# Editing a nanobody against a DinB superfamily protein

The target is a DinB superfamily protein from Paenibacillus, possibly a single domain of it.

Target sequence: MNDGQLDEFLLISKHRLVSHYQVKLLSCLQCTSPEMLWDQESEGENCIGSIVLHIIAHVDRNTKRLSNPDTRFNQGIETHFPNEPMSKLELIARVTESFEALGVAIDQSHSKNHSSMYDLYHLVEHTAYHSGQVIDRVQRHAVSICAARAE

The site is mostly helical. It takes in target residues from V23 to E35 and from S87 to T96, along with a patch near C146. The binder is a 125-residue nanobody, and both chains are numbered sequentially, without an antibody numbering scheme.

Starting nanobody: EVQLVESGGGLVQPGGSLRLSCAASGVVSSNDDMGWFRQAPGKGREFVATHEYVDGKTRTNYADSVKGRFTISRDNAGNSVYLQMNSLRAEDTAVYYCLFVEDPDGPGVPVPVYWGQGTQVTVSS

However plausible they look, all structures and binding effects here are computed, not measured. Each step edits the best design so far, called the reference, and is compared with it.

## Step 1: D33E

CDR1's D33 hydrogen-bonds to target Q30, forms a salt bridge with K88 and rests on L89. What does a longer acid do?

Prediction: The edit strongly destabilizes the complex and is dropped. No reliable binding mode emerges. Since the charge is unchanged, side-chain length probably matters.

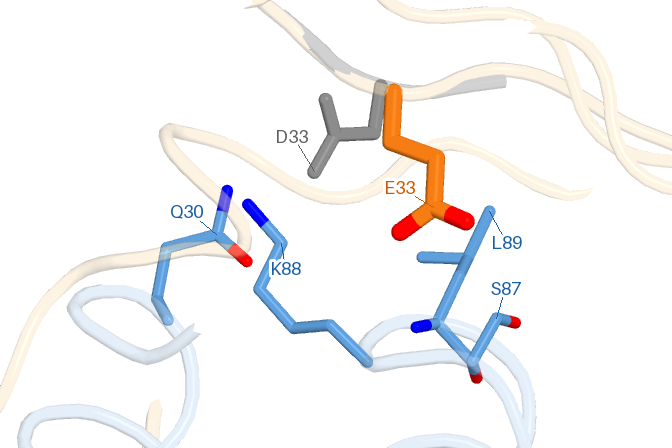
D33E is overlaid on the earlier pose near Q30, K88 and L89, with the old side chain gray, the new one orange and target residues blue. Only one of the repeated predictions is pictured each time, with dashes for its possible hydrogen bonds; the text goes by what most predictions agree on, which may be fewer bonds.

## Step 2: D33Y + V111L

D33 bridges target Q30 and K88, while CDR3's V111 lies against target S27 and Q30. How do larger residues fare?

Prediction: The complex is greatly destabilized, so neither edit stays. The binder's placement becomes uncertain. Crowding is plausible, but either edit could be responsible.

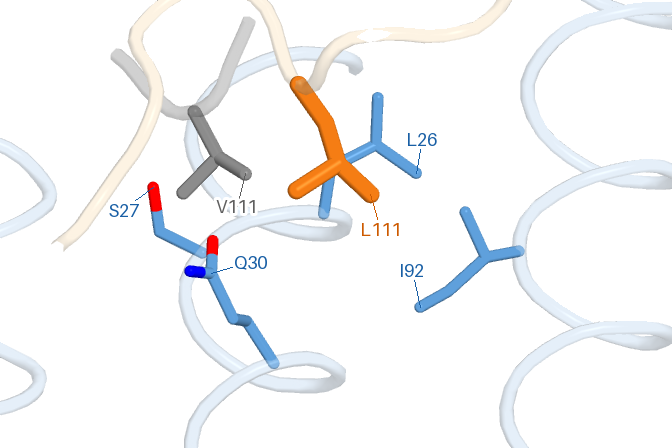
V111L is shown with target L26, S27, Q30 and I92.

## Step 3: E102K

CDR3's E102 hydrogen-bonds to target Q30 through its backbone. What follows from reversing its charge?

Prediction: E102K stabilizes the complex and enters the reference. The backbone bond persists, so contacts do not explain the gain. Lysine may ease repulsion within this acidic loop.

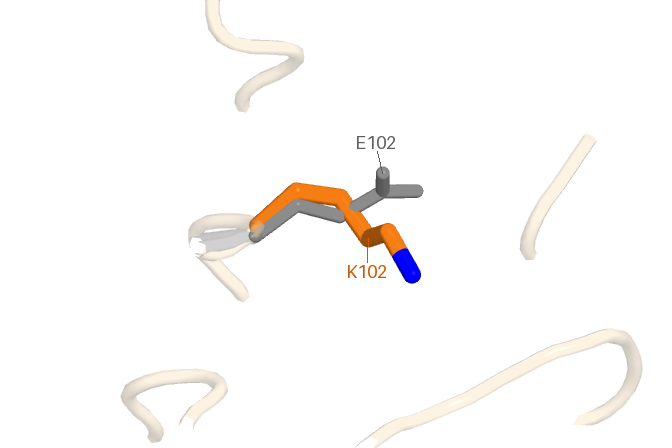
E102K is shown with no target residue near enough to draw.

## Step 4: P110L

P110 in CDR3 sits against target V23. Can leucine take its place?

Prediction: A large destabilization rules the edit out. Leucine still touches V23, which suggests that proline's value lies in shaping the loop.

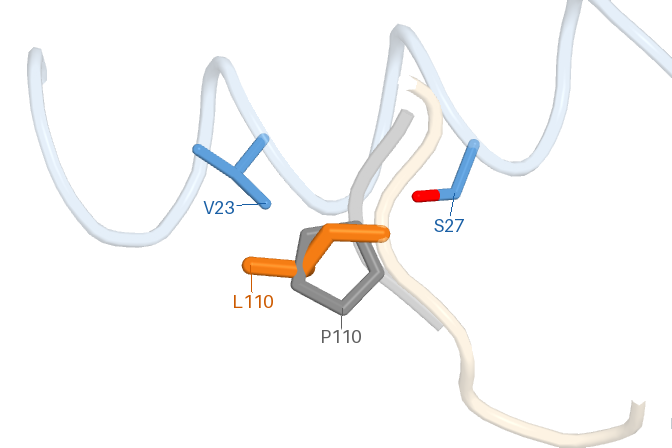
P110L is shown with target V23 and S27.

## Step 5: D103A + D105E

In CDR3, D103 only grazes target Q30, and D105 has no lasting partner. Do such peripheral positions matter?

Prediction: Together the edits stabilize the complex, and both are kept. A103 brushes target Q30 and R149, while E105 stays free. Elsewhere, binder E52 bonds to target K88's backbone, V101 reaches target Q30, and P104 meets target C31. The loop may settle better with less negative charge, though neither edit is tested alone.

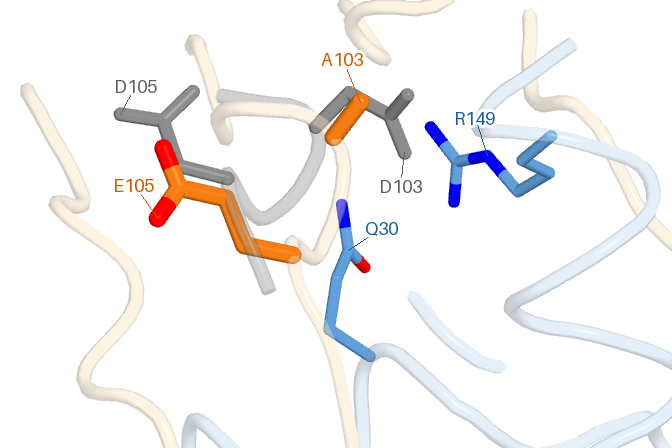
D103A + D105E is shown with target Q30 and R149.

## Step 6: G56D + L99Y

CDR2's G56 makes no regular target contact, and CDR3's L99 leans on target L89. What do an acid and an aromatic ring bring?

Prediction: The pair destabilizes the complex severely and is discarded. Y99 keeps L89 and adds packing and a backbone hydrogen bond at target A93, while D56 finds no partner. Binder E52 and W115 lose their bonds to target K88 and T96. The ring may displace its neighbors, or CDR2 may need glycine's flexibility.

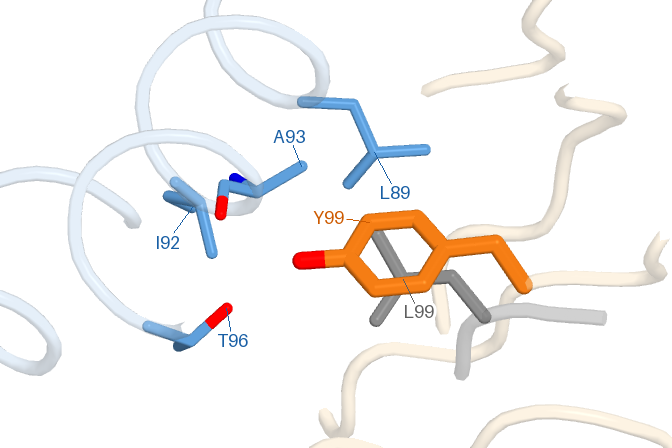
L99Y is shown with target L89, I92, A93 and T96.

## Step 7: D33Q + D55E

Binder D33 engages target Q30, K88 and L89, and CDR2's D55 lies near the like-charged target E35. What happens when both lengthen?

Prediction: Stability falls sharply, and the reference stands. Q33 retains only L89, and E55 has no steady contact. Binder Y53 and V54 also release target K88 and S33. Losing the polar links at position 33 probably outweighs any relief from repulsion.

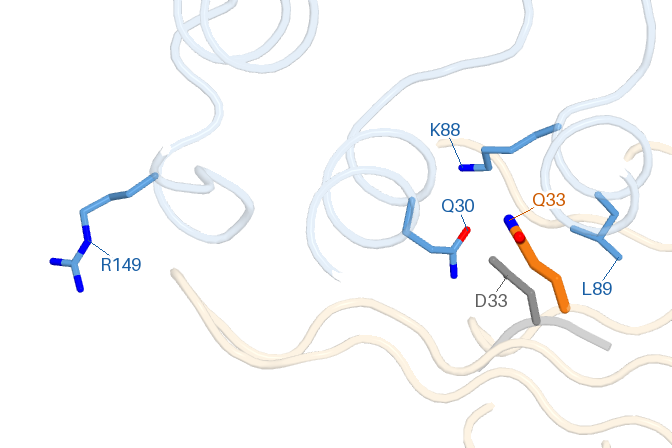
D33Q is shown with target Q30, K88, L89 and R149.

## Step 8: G35N + T50A

CDR1's G35 skims target L89, and CDR2's T50 presses against it. Can one grow while the other shrinks?

Prediction: This combination is heavily destabilizing and is set aside. The model cannot place the binder with confidence. Asparagine may crowd L89, or alanine may leave it poorly covered.

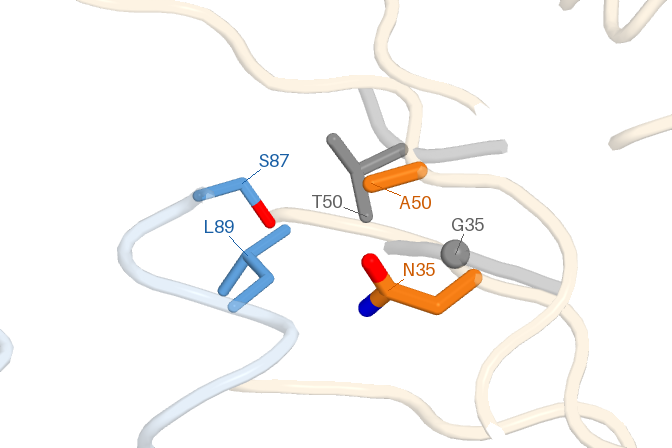
G35N + T50A is shown with target S87 and L89.

## Step 9: L99T

Binder L99 contacts target L89. How does a smaller, more polar residue compare?

Prediction: Threonine destabilizes the complex, so leucine remains. T99 still touches L89 and binder E52 gains packing on target K88, but W115 loses its bond to target T96. Leucine likely fills this hydrophobic spot better.

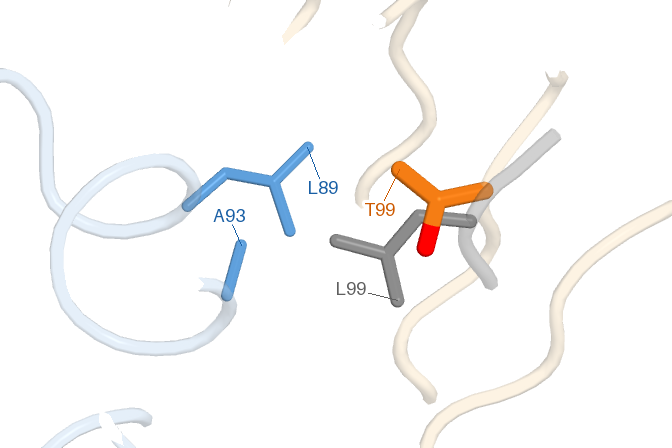
L99T is shown with target L89 and A93.

## Step 10: V54F + P104I + P107I

CDR2's V54 touches target S33. In CDR3, P104 contacts target Q30, C31 and C146, while P107 just reaches Q139 and C146. What does more hydrophobic bulk do?

Prediction: Stability is essentially unchanged, and the edits are not adopted. On the target, F54 covers C31 through S33, I104 adds S27, and I107 meets C28, C146 and A148. Binder W115 loses its bond to target T96. Broader contact alone does not seem to be enough.

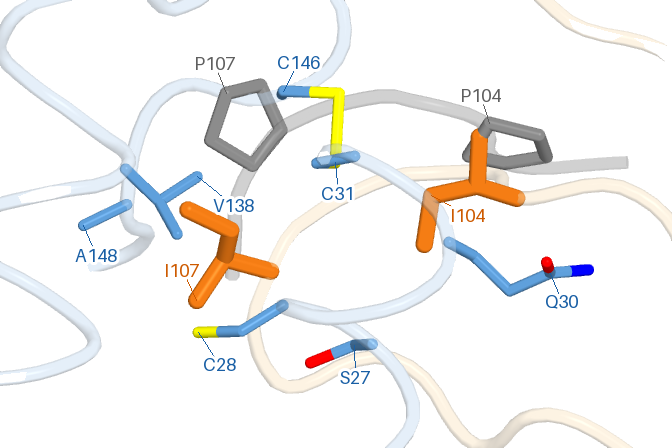
P104I + P107I is shown with target S27, C28, Q30, C31 and C146.

## Step 11: D33N + D55R + P104I

Binder D33 links target Q30 and K88, D55 neighbors target E35, and P104 rests on target Q30, C31 and C146. What if two acids and a proline go?

Prediction: The trio destabilizes the complex and is left behind. N33 keeps only L89, R55 finds no partner, and I104 trades packing for a backbone bond to Q30. CDR3 gains other contacts, but CDR2 loses hydrogen bonds to target S87 and K88. That loosened polar network may explain the decline.

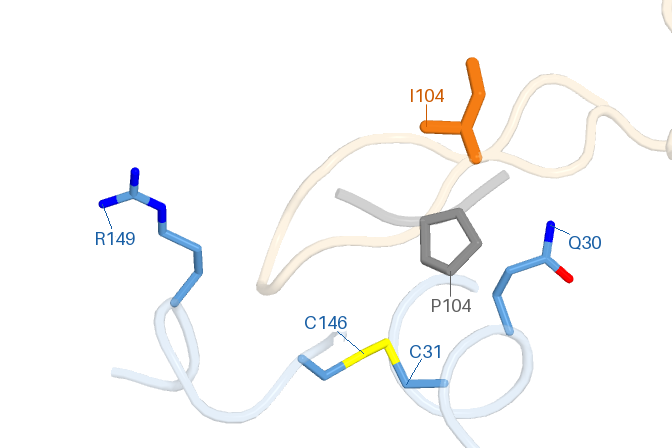
P104I is shown with target Q30, C31, C146 and R149.

## Step 12: N31Y + D33Y

CDR1's N31 bonds to the backbone of target R149, and D33 contacts target Q30, K88 and L89. How do two tyrosines fit?

Prediction: They destabilize the complex drastically and are rejected. No dependable pose is found, as with the earlier D33Y variant. That shared edit is the likelier cause, though it is never isolated.

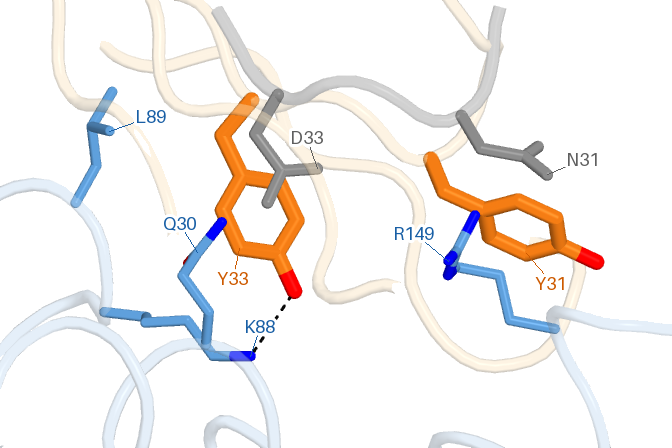
N31Y + D33Y is shown with target Q30, K88, L89 and R149.

## Step 13: V54F

Binder V54 touches target S33. What does phenylalanine do by itself?

Prediction: The complex is about as stable as before, and the reference holds. F54 spreads over target C31 through P34 and I145, and binder R59 gains P34. Meanwhile, binder D33 and Y53 lose their links to target K88. The gains and losses may cancel.

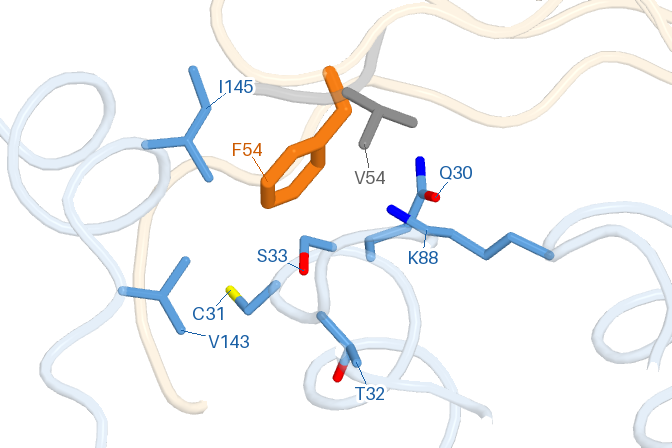
V54F is shown with target C31, T32, S33, K88 and I145.

## Step 14: N31D + V54F + P107I

Binder N31 bonds to target R149's backbone, V54 touches target S33, and P107 grazes target Q139 and C146. How do these edits combine?

Prediction: They stabilize the complex, and all three join the reference. D31 has no steady contact, F54 covers target C31 through P34, and I107 nestles among target C28, I135, V138, Q139 and C146. Binder G108 gains a backbone bond to target S27 and V111 reaches L26, although D33 and Y53 again release target K88. Filling the largely hydrophobic patch with I107 is a plausible reason, but its share cannot be separated from that of N31D.

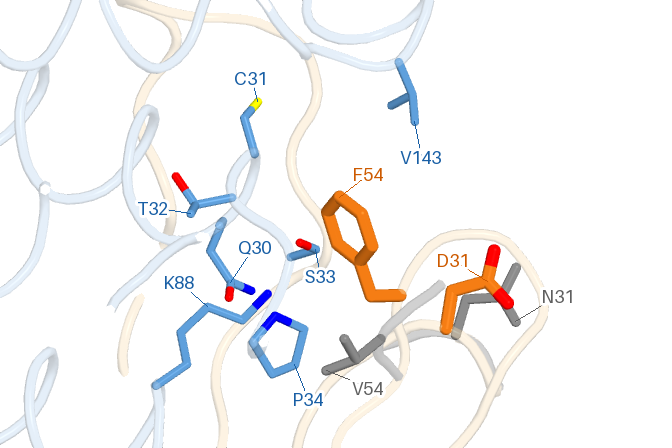
N31D + V54F is shown with target C31, T32, S33, P34 and K88.

## Step 15: F54W + G106N + I107P

Binder F54 covers target C31 through P34. G106 brushes target S27, C31, I145 and C146, and I107 fills the patch around target V138. What does changing all three do?

Prediction: The complex is destabilized, so the edits are not retained. W54 adds target I145, N106 loses steady contact, and P107 keeps only C146. Binder G108 and V111 give up their recent gains. Emptying the patch may be the cost, though the other edits could contribute.

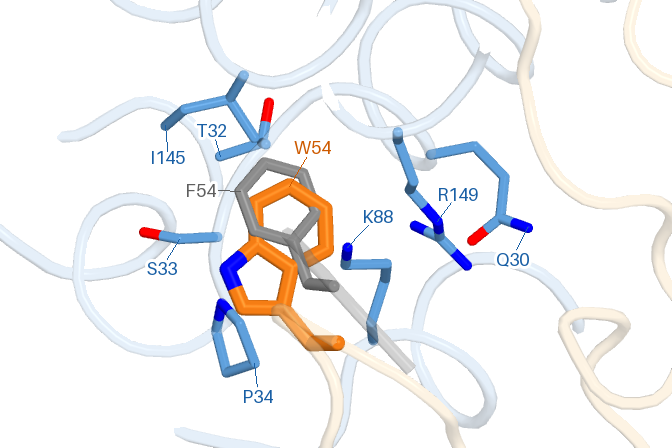
F54W is shown with target T32, S33, P34 and I145.

## Step 16: P104S

Binder P104 lies against target Q30, C31 and C146. How does serine compare?

Prediction: The effect on stability is roughly neutral, and proline stays. S104 touches only Q30, while binder D33 regains its salt bridge to target K88. Proline's extra packing appears dispensable or compensated.

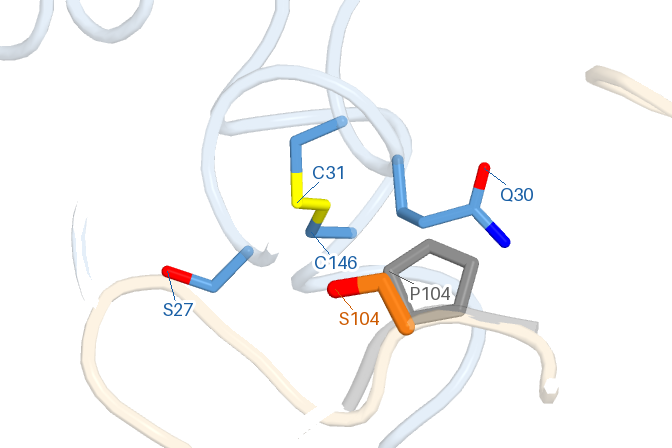
P104S is shown with target S27, Q30, C31 and C146.

## The final design

The best design comes from step 14 and carries N31D + V54F + E102K + D103A + D105E + P107I. It is predicted to form a far more stable complex than the starting nanobody, with a confidently modelled interface.

Final nanobody: EVQLVESGGGLVQPGGSLRLSCAASGVVSSDDDMGWFRQAPGKGREFVATHEYFDGKTRTNYADSVKGRFTISRDNAGNSVYLQMNSLRAEDTAVYYCLFVKAPEGIGVPVPVYWGQGTQVTVSS

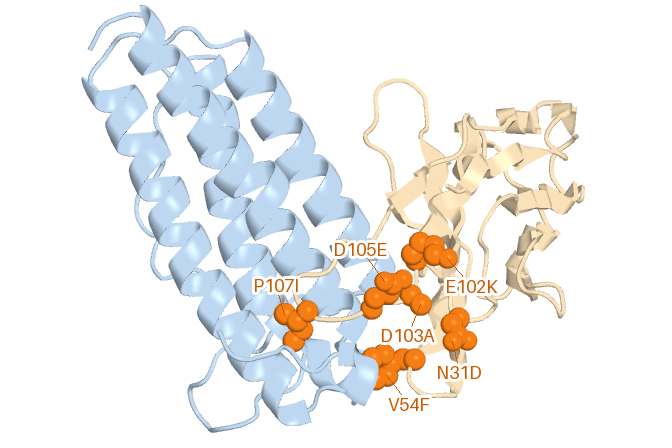
The whole final complex shows the target in pale blue, the binder in pale orange and the changed side chains as orange spheres.

## What this target wants

The predictions favor enclosing target L89 with binder D33, T50, E52, L99 and V101, while framework F37, F47 and W115 cover target E90 and A93. Position 99 does best with leucine. Position 33 favors a short acid that bonds to target Q30. Every variant replacing that aspartate fares worse, although its salt bridge to K88 is absent from the best design.

In CDR3, the models favor proline at 110 against target V23, lysine at 102, and the A103/E105 pair. Isoleucine at 107 suits the patch around target C28, V138 and C146, and phenylalanine at 54 covers target C31 through P34, but their predicted benefit appears only together with N31D. Position 104 tolerates serine.

The predictions argue against lengthening binder D33, replacing P110 with leucine, or disturbing the residues around target L89. Extra contacts alone are no assurance of a more stable complex.